Designing a nanobody against a bacterial DNA polymerase beta domain protein

The binder covers a patch of the target where helices, strands and loops meet, a mixture of greasy side chains, acids, lysines and exposed backbone. The target is a bacterial protein region annotated as a DNA polymerase beta domain, and the binder is a nanobody, whose variable loops are CDR1, CDR2 and CDR3. Every structure here, and every rise or fall in binding, is a computational estimate rather than a measurement.

Target sequence: MNIKVSHAIHKKELLLQYQEQKQKERQLQETALQEAQRLALMLVEQFGIERVYLVGPLAYNKFTAGMKLELALEGIPTGTYASALGYLKQSSTFELDLIDLQQADTWTKLALKEKGKLLAKK

Starting nanobody: QVQLVESGGGLVQAGGSLRLSCAASGRTISDYNMGWFRQAQGKEREFVATITAPGGRTYYTNSVKGRFTISRDDATNTVYLQMNSLKPEDTAIYYCAATREWSLSGYSYPNWYDYWGQGTQVTVSS

Predicted complex (target, then binder):
């Protein structure tokens, strides 16, 4: 095999591996977004939560394998938080961070206002 | 755009201390979450510490808790990492990183940060 042809074959193989990895990352982000939307609707419809926001890496297209879905919850009905959290963690294969906005500090509320994405509301 | 330049690295004996500085330019860092990462030879870049803006909340990887302290001085546009009780395992290139984005747990991932310095070498001899 010619040395120039061998180097070209290796270069093409590396490019294909890179493209496959990027496709997997896009598919992961799309799957995670669909799951976040599903969970947000569940929180509003089944648990009466007033608003659900997507925050964190997924909200900024920075989500990769091993990261958690981060949802911020506004207007949690009295007595429903623990059951909603438990149900969501059982119903999703993604790890979750759920932020109760009523108990969040000022910095977290400001960051959400700046960059959070509304997924669902009553 | 933010430019970050680390300094303060060097050779130090185990048990010693170093203070790393990260000087920022281009924009003030008062709105930025700042982090330190390190990369030992042959390993992936790993999270060391972060300090939020505003509020100044700090988060550390377990292996450095109680030994390292991250701090910020918004007036001088600088972030520090005070490293005490250094161990040979702390040997690495240390990188400063910055982002305006908020995350509960994403601060530990390199992909979360938008701006990076060139790194400074820390070598801890036994």
């Amino acid at each position: 095999m010619n040395i120039k042809v061998s180097h070209a074959i290796h270069k093409k193989e590396l490019l294909l591996q890179y493209q496959e990895q990027k496709q997997k990352e896009r598919q992961l982000q799309e799957t995670a977004l669909q799951e976040a939307q599903r969970l947000a609707l569940m929180l509003v419809e089944q648990f009466g939560i007033e608003r659900v926001y997507l925050v964190g890496p997924l909200a900024y297209n920075k989500f990769t394998a091993g990261m958690k879905l981060e949802l911020a919850l506004e207007g949690i009905p009295t007595g429903t938080y623990a059951s909603a959290l438990g149900y969501l963690k059982q119903s999703s294969t993604f790890e979750l961070d759920l932020i109760d906005l009523q108990q969040a500090d000022t910095w977290t509320k400001l960051a959400l206002k700046e960059k959070g994405k509304l997924l669902a509301k009553k | 755009q933010v430019q970050l330049v680390e300094s303060g690295g060097g050779l130090v004996q185990a048990g010693g201390s170093l203070r790393l500085s990260c000087a920022a330019s281009g924009r003030t860092i008062s709105d930025y979450n700042m982090g330190w990462f390190r990369q030992a030879q042959g390993k992936e870049r790993e999270f060391v510490a972060t300090i939020t803006a505003p509020g100044g909340r700090t988060y550390y990887t377990n292996s450095v808790k109680g030994r390292f302290t991250i701090s910020r001085d918004d007036a001088t546009n600088t972030v520090y990492l005070q490293m005490n009780s250094l161990k040979p395992e702390d040997t690495a290139i240390y990188y400063c990183a910055a982002t305006r984005e908020w995350s509960l747990s994403g601060y530990s991932y390199p992909n979360w940060y938008d701006y990076w310095g060139q790194g400074t070498q820390v070598t801890v001899s036994s």

Numbering runs sequentially along each chain, without an antibody numbering scheme. Each mutant carries one edit to the nanobody and is compared with the incumbent, the best design so far.

Q: Binder Asn33, in CDR1, has no steady contact with the target. Would p.Asn33Gly make a stronger or a weaker candidate?

A: Weaker, the prediction suggests, and the incumbent stays. The mutant cannot be placed reliably on the target. No lost contact explains this, though glycine may loosen the loop.

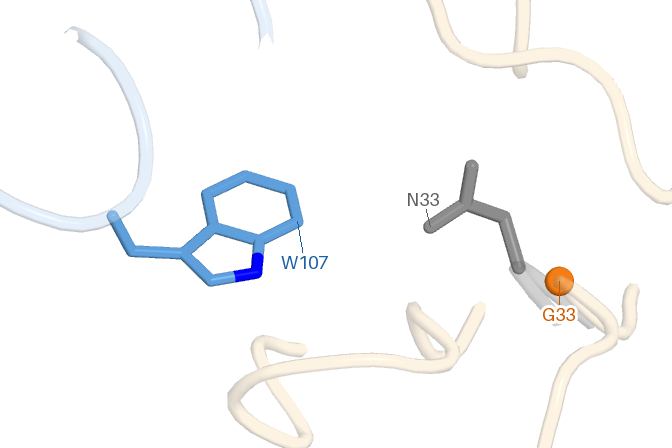
The p.Asn33Gly edit with target Trp107, showing the old side chain in gray, the new in orange and the target in blue. Only one of the repeated predictions is pictured each time, with dashes for its possible hydrogen bonds; the description keeps to bonds found in a majority of the models.

Q: Binder Leu104, in CDR3, rests against target Asp97 and Ile99, while its backbone hydrogen-bonds to target Glu70. If built, would the p.Leu104Phe mutant beat the incumbent?

A: Probably not; it is predicted to fall short. Its binding position is uncertain, perhaps because a rigid ring fits these strand residues less well than leucine does.

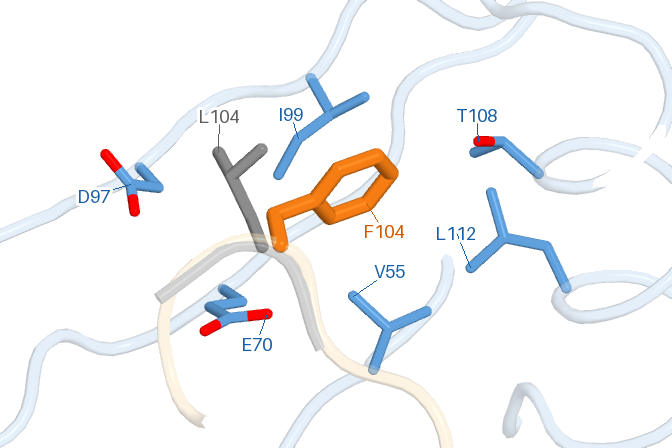
The p.Leu104Phe edit with target Val55, Glu70, Asp97, Ile99, Thr108 and Leu112.

Q: Binder Ser105, in CDR3, hydrogen-bonds to target Glu70 and Asp97, also reaching Glu70 through its backbone. Does p.Ser105Asp disrupt association?

A: Yes, predicted association suffers, and serine stays. No dependable complex emerges. Aspartate likely faces repulsion from the acids that accept serine's hydroxyl.

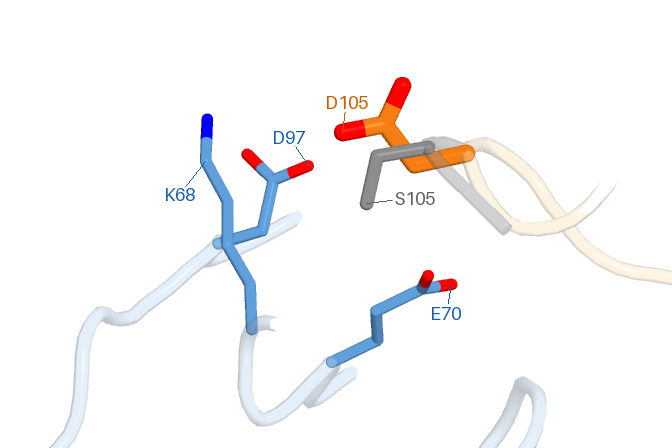
The p.Ser105Asp edit with target Lys68, Glu70 and Asp97.

Q: Back in CDR1, binder Asn33 has no regular partner on the target. Is binding preserved in the p.Asn33Arg mutant?

A: Preserved and improved, by prediction, so this becomes the incumbent. Arginine finds no steady partner either, leaving the gain unexplained by contacts.

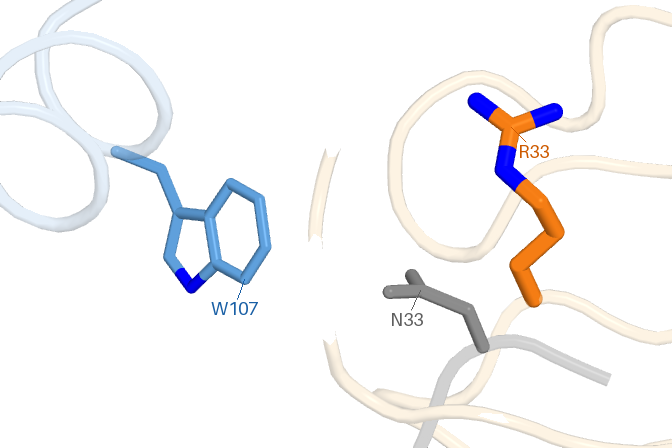
The p.Asn33Arg edit with target Trp107.

Q: Binder Ser105 still holds its hydrogen bonds to target Glu70 and Asp97. Does p.Ser105His do anything to binding?

A: Yes, it greatly weakens predicted binding and is dropped. The model cannot settle on a bound arrangement. Histidine can donate hydrogen bonds but may be too bulky here; together with aspartate, it suggests a need for a small, neutral donor.

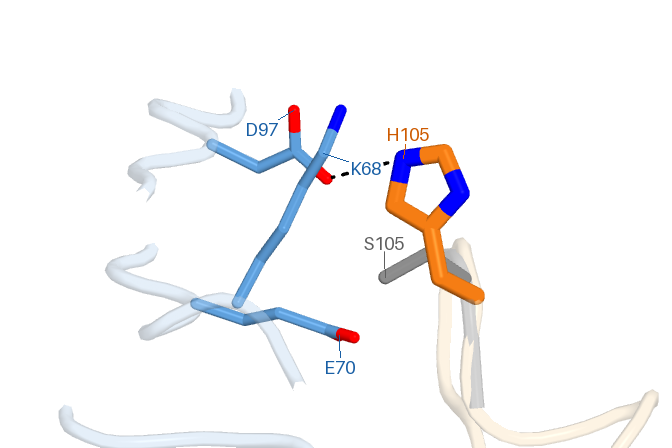
The p.Ser105His edit with target Lys68, Glu70 and Asp97.

Q: Binder Ser103, in CDR3, hydrogen-bonds to target Glu70. Is p.Ser103Leu a gain, a loss or neutral for binding?

A: A large predicted loss, so the incumbent stands. The mutant has no trustworthy placement. Leucine adds bulk and lacks a hydroxyl, probably depriving the acid of a partner.

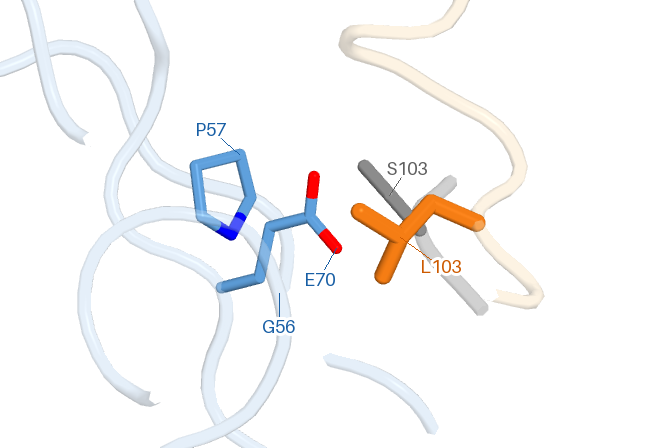
The p.Ser103Leu mutant laid onto the earlier design's pose, with target Gly56, Pro57 and Glu70.

Q: Binder Glu101, in CDR3, leans on target Tyr60 and hydrogen-bonds to it. Would p.Glu101Asp give a stronger or a weaker binder?

A: Stronger, it seems from the model, and the edit is kept. Aspartate gives up that hydrogen bond but still touches Tyr60 and forms a salt bridge with target Lys62. The backbone of binder Trp102 also gains a hydrogen bond to Tyr60. The shorter side chain likely places its charge better.

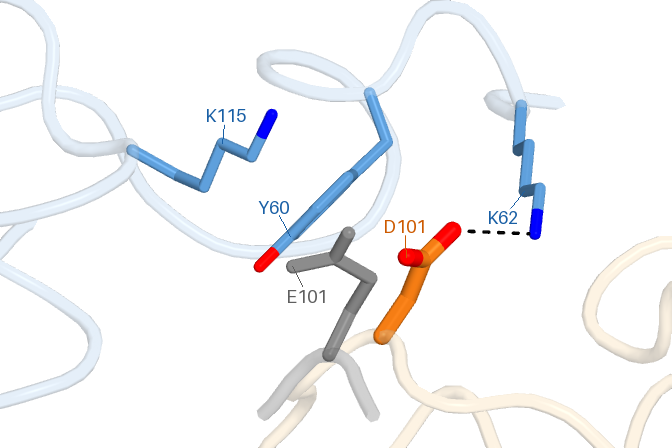
The p.Glu101Asp edit with target Tyr60, Lys62 and Lys115.

Q: Binder Asp114, in CDR3, forms a salt bridge with target Lys62. Would the p.Asp114Met mutant outdo the incumbent?

A: Probably not; it falls far short in the prediction. No convincing complex is found. Uncharged methionine cannot make the salt bridge, which suggests that this pairing matters even with binder Asp101 on the same lysine.

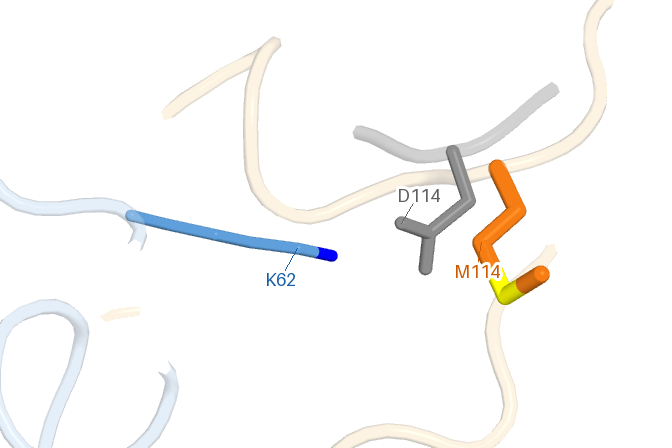
The p.Asp114Met edit with target Lys62.

Q: Binder Tyr109, in CDR3, lies against target Gly66 and Met67 and hydrogen-bonds to the Gly66 backbone. Does p.Tyr109Ile disturb the association?

A: Yes, severely, as computed, and tyrosine remains. Where the mutant sits is unclear. Isoleucine has neither the flat ring nor the hydroxyl that appear to suit this target loop.

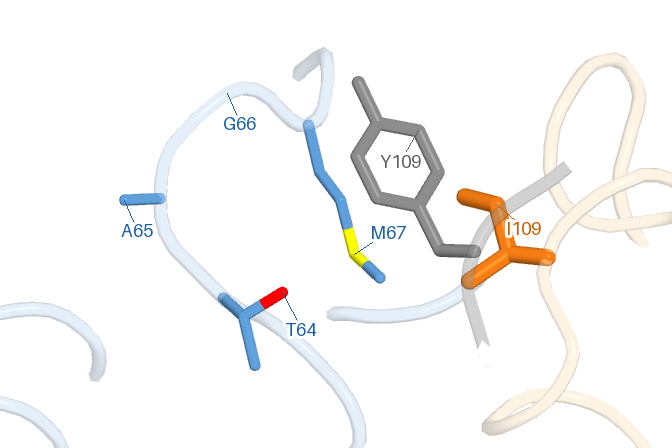
The p.Tyr109Ile edit with target Thr64, Ala65, Gly66 and Met67.

Q: Binder Trp102, in CDR3, nestles among target Val55, Ile99, Thr108 and Ala111, with its backbone bonded to target Tyr60. Is binding preserved with p.Trp102Val?

A: No, predicted binding is sharply reduced, and the edit is discarded. The bound arrangement becomes uncertain. Valine is probably too small to fill this mostly hydrophobic site.

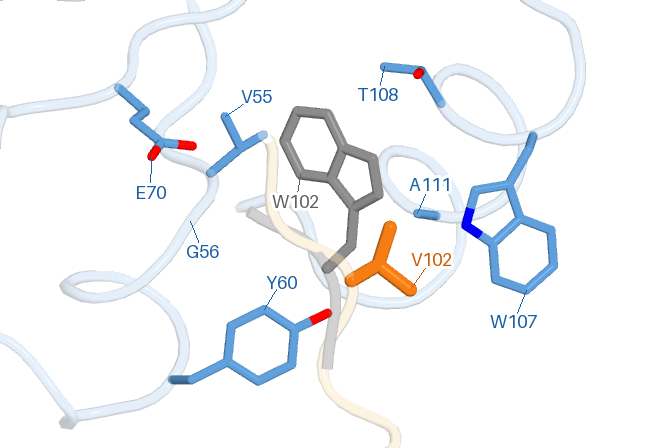
The p.Trp102Val mutant laid onto the earlier design's pose, with target Val55, Gly56, Tyr60, Glu70, Trp107, Thr108 and Ala111.

Q: In the incumbent, binder Ser103 touches target Pro57 as well as hydrogen-bonding to target Glu70. Does p.Ser103Pro affect binding at all?

A: Yes, it is expected to weaken it greatly, so serine stays. No reliable placement results. Like leucine, proline offers Glu70 no hydroxyl, and its ring may also distort the loop.

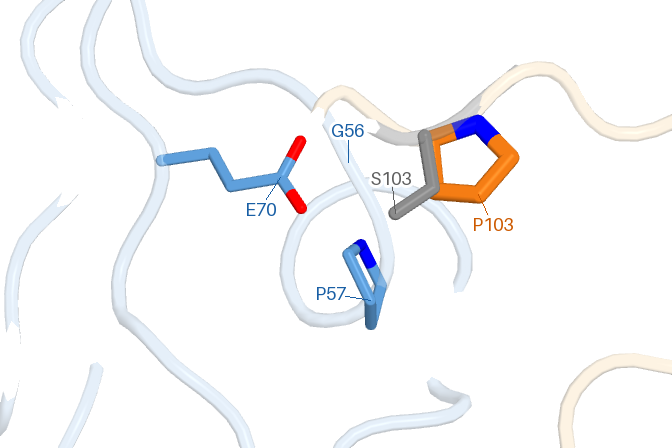
The p.Ser103Pro mutant laid onto the earlier design's pose, with target Gly56, Pro57 and Glu70.

Q: Binder Tyr109 covers target Gly66 and Met67 and bonds to the Gly66 backbone. Would you label p.Tyr109Trp a gain, a loss or neutral?

A: A predicted loss, and the incumbent holds. Tryptophan still covers Gly66 and Met67, but the hydrogen bond disappears, as does the one from binder Trp102's backbone to target Tyr60. Compared with isoleucine, an aromatic ring seems to save the packing, while tyrosine's hydroxyl probably adds grip.

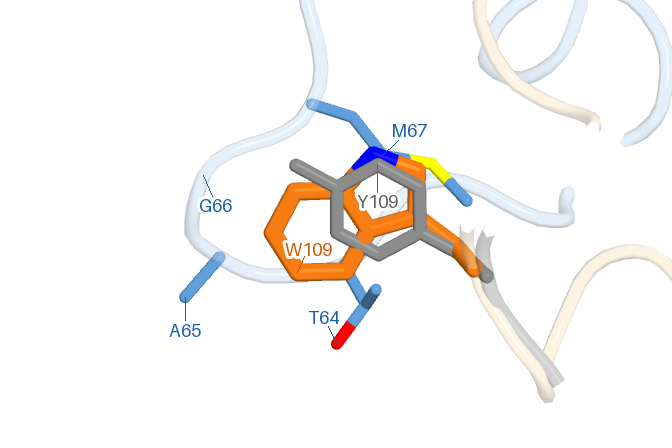
The p.Tyr109Trp edit with target Thr64, Ala65, Gly66 and Met67.

Q: Binder Trp102 still meets target Val55, Ile99, Thr108 and Ala111, and bonds to target Tyr60 through its backbone. Would p.Trp102Leu be a stronger or a weaker candidate?

A: Much weaker, going by the prediction, so tryptophan stays. The complex is again poorly defined. With valine, this suggests that greasiness is not enough and the site needs a broad ring.

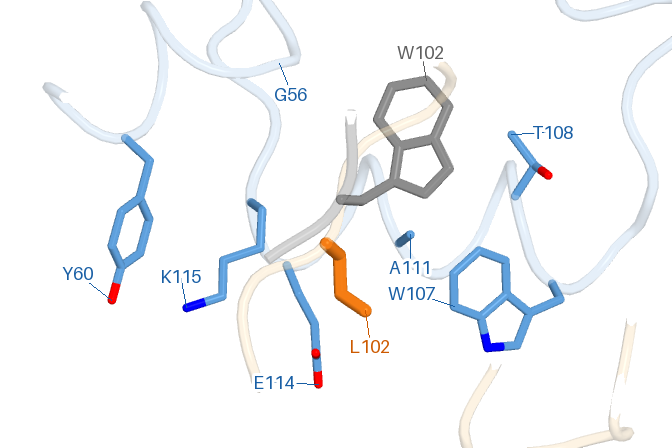
The p.Trp102Leu edit with target Gly56, Tyr60, Trp107, Thr108, Ala111, Glu114 and Lys115.

Q: Binder Trp112, in CDR3, presses against target Gly56, Pro57, Tyr60 and Lys62, and its backbone hydrogen-bonds to Lys62. If made, would p.Trp112Phe beat the incumbent?

A: Most likely, yes; it is predicted to bind better and takes over. Phenylalanine keeps the packing against Pro57 and Tyr60 and the backbone bond, but not the packing against Gly56 and Lys62. Elsewhere, binder Asp101 gains a salt bridge to target Lys115 and binder Tyr109 reaches target Thr64, while binder Trp102 loses its bond to Tyr60. The smaller ring may let the loop settle more comfortably.

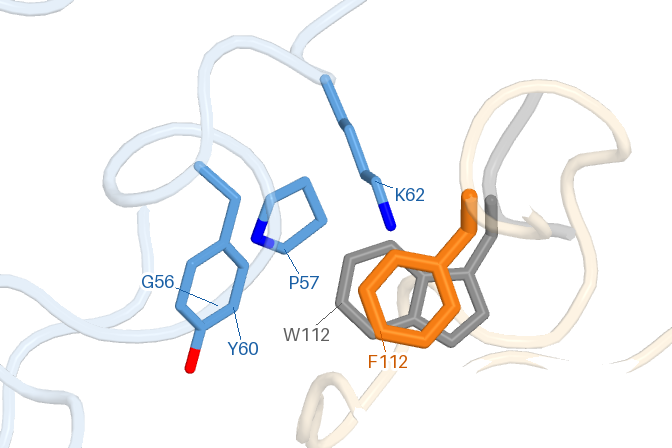
The p.Trp112Phe edit with target Gly56, Pro57, Tyr60 and Lys62.

Q: Binder Ser103 sits against target Pro57 and hydrogen-bonds to target Glu70. Does p.Ser103Thr disrupt association?

A: No, association is predicted to improve, and the edit is carried forward. Threonine keeps these contacts, while binder Phe112 stops touching target Tyr60. Unlike leucine and proline, threonine retains the hydroxyl. The contacts do not explain its edge over serine, though its methyl group may steady the loop.

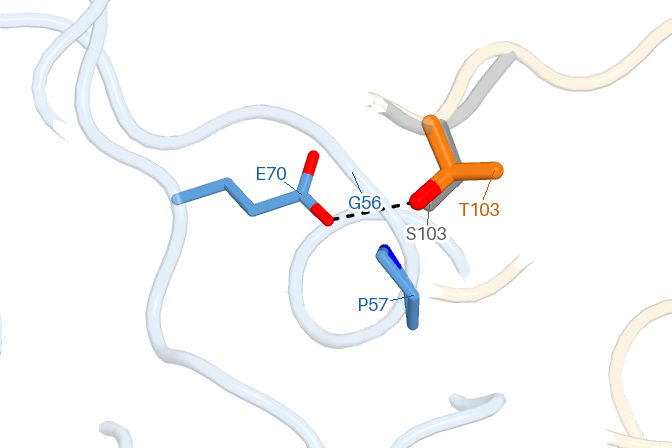
The p.Ser103Thr edit with target Gly56, Pro57 and Glu70.

The best design combines p.Asn33Arg, p.Glu101Asp, p.Trp112Phe and p.Ser103Thr. It is predicted to bind far better than the start, with a confidently modelled interface.

Final nanobody: QVQLVESGGGLVQAGGSLRLSCAASGRTISDYRMGWFRQAQGKEREFVATITAPGGRTYYTNSVKGRFTISRDDATNTVYLQMNSLKPEDTAIYYCAATRDWTLSGYSYPNFYDYWGQGTQVTVSS

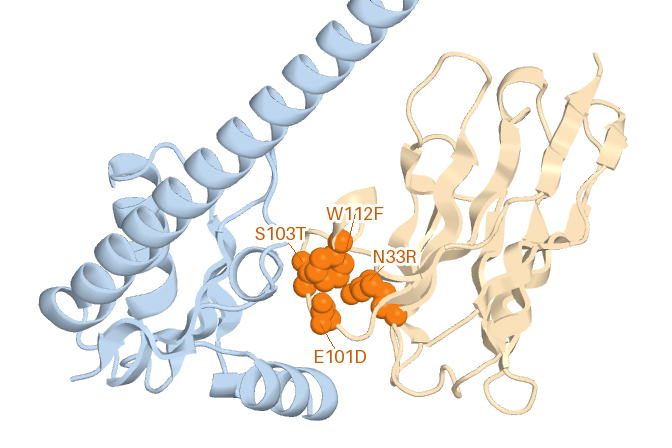
The whole final complex, with the target pale blue, the binder pale orange and side chains that differ from the start as orange spheres.

For this target, the predictions favor an interface carried by CDR3. They favor tryptophan at binder position 102, filling the site around target Val55, Ile99, Trp107, Thr108, Ala111 and Leu112. Target Glu70 and Asp97 suit small hydroxyl side chains, threonine at binder 103 and serine at 105, with leucine between them. Target Lys62 and Lys115 suit acids, with aspartate at binder 101 pairing with both and aspartate at 114 with Lys62. Tyrosine is preferred at binder 109, against target Gly66 and Met67, and phenylalanine at 112, against target Pro57. Arginine at binder 33 is favored for unclear reasons. In CDR2, untested by edits, binder Ala53 and Pro54 meet target Trp107, and binder Arg57 pairs with target Asp105.

The predictions argue against smaller aliphatic residues at binder 102, losing the hydroxyl at 103 or 109, phenylalanine at 104, acid or bulk at 105, removing the charge at 114, and glycine at 33.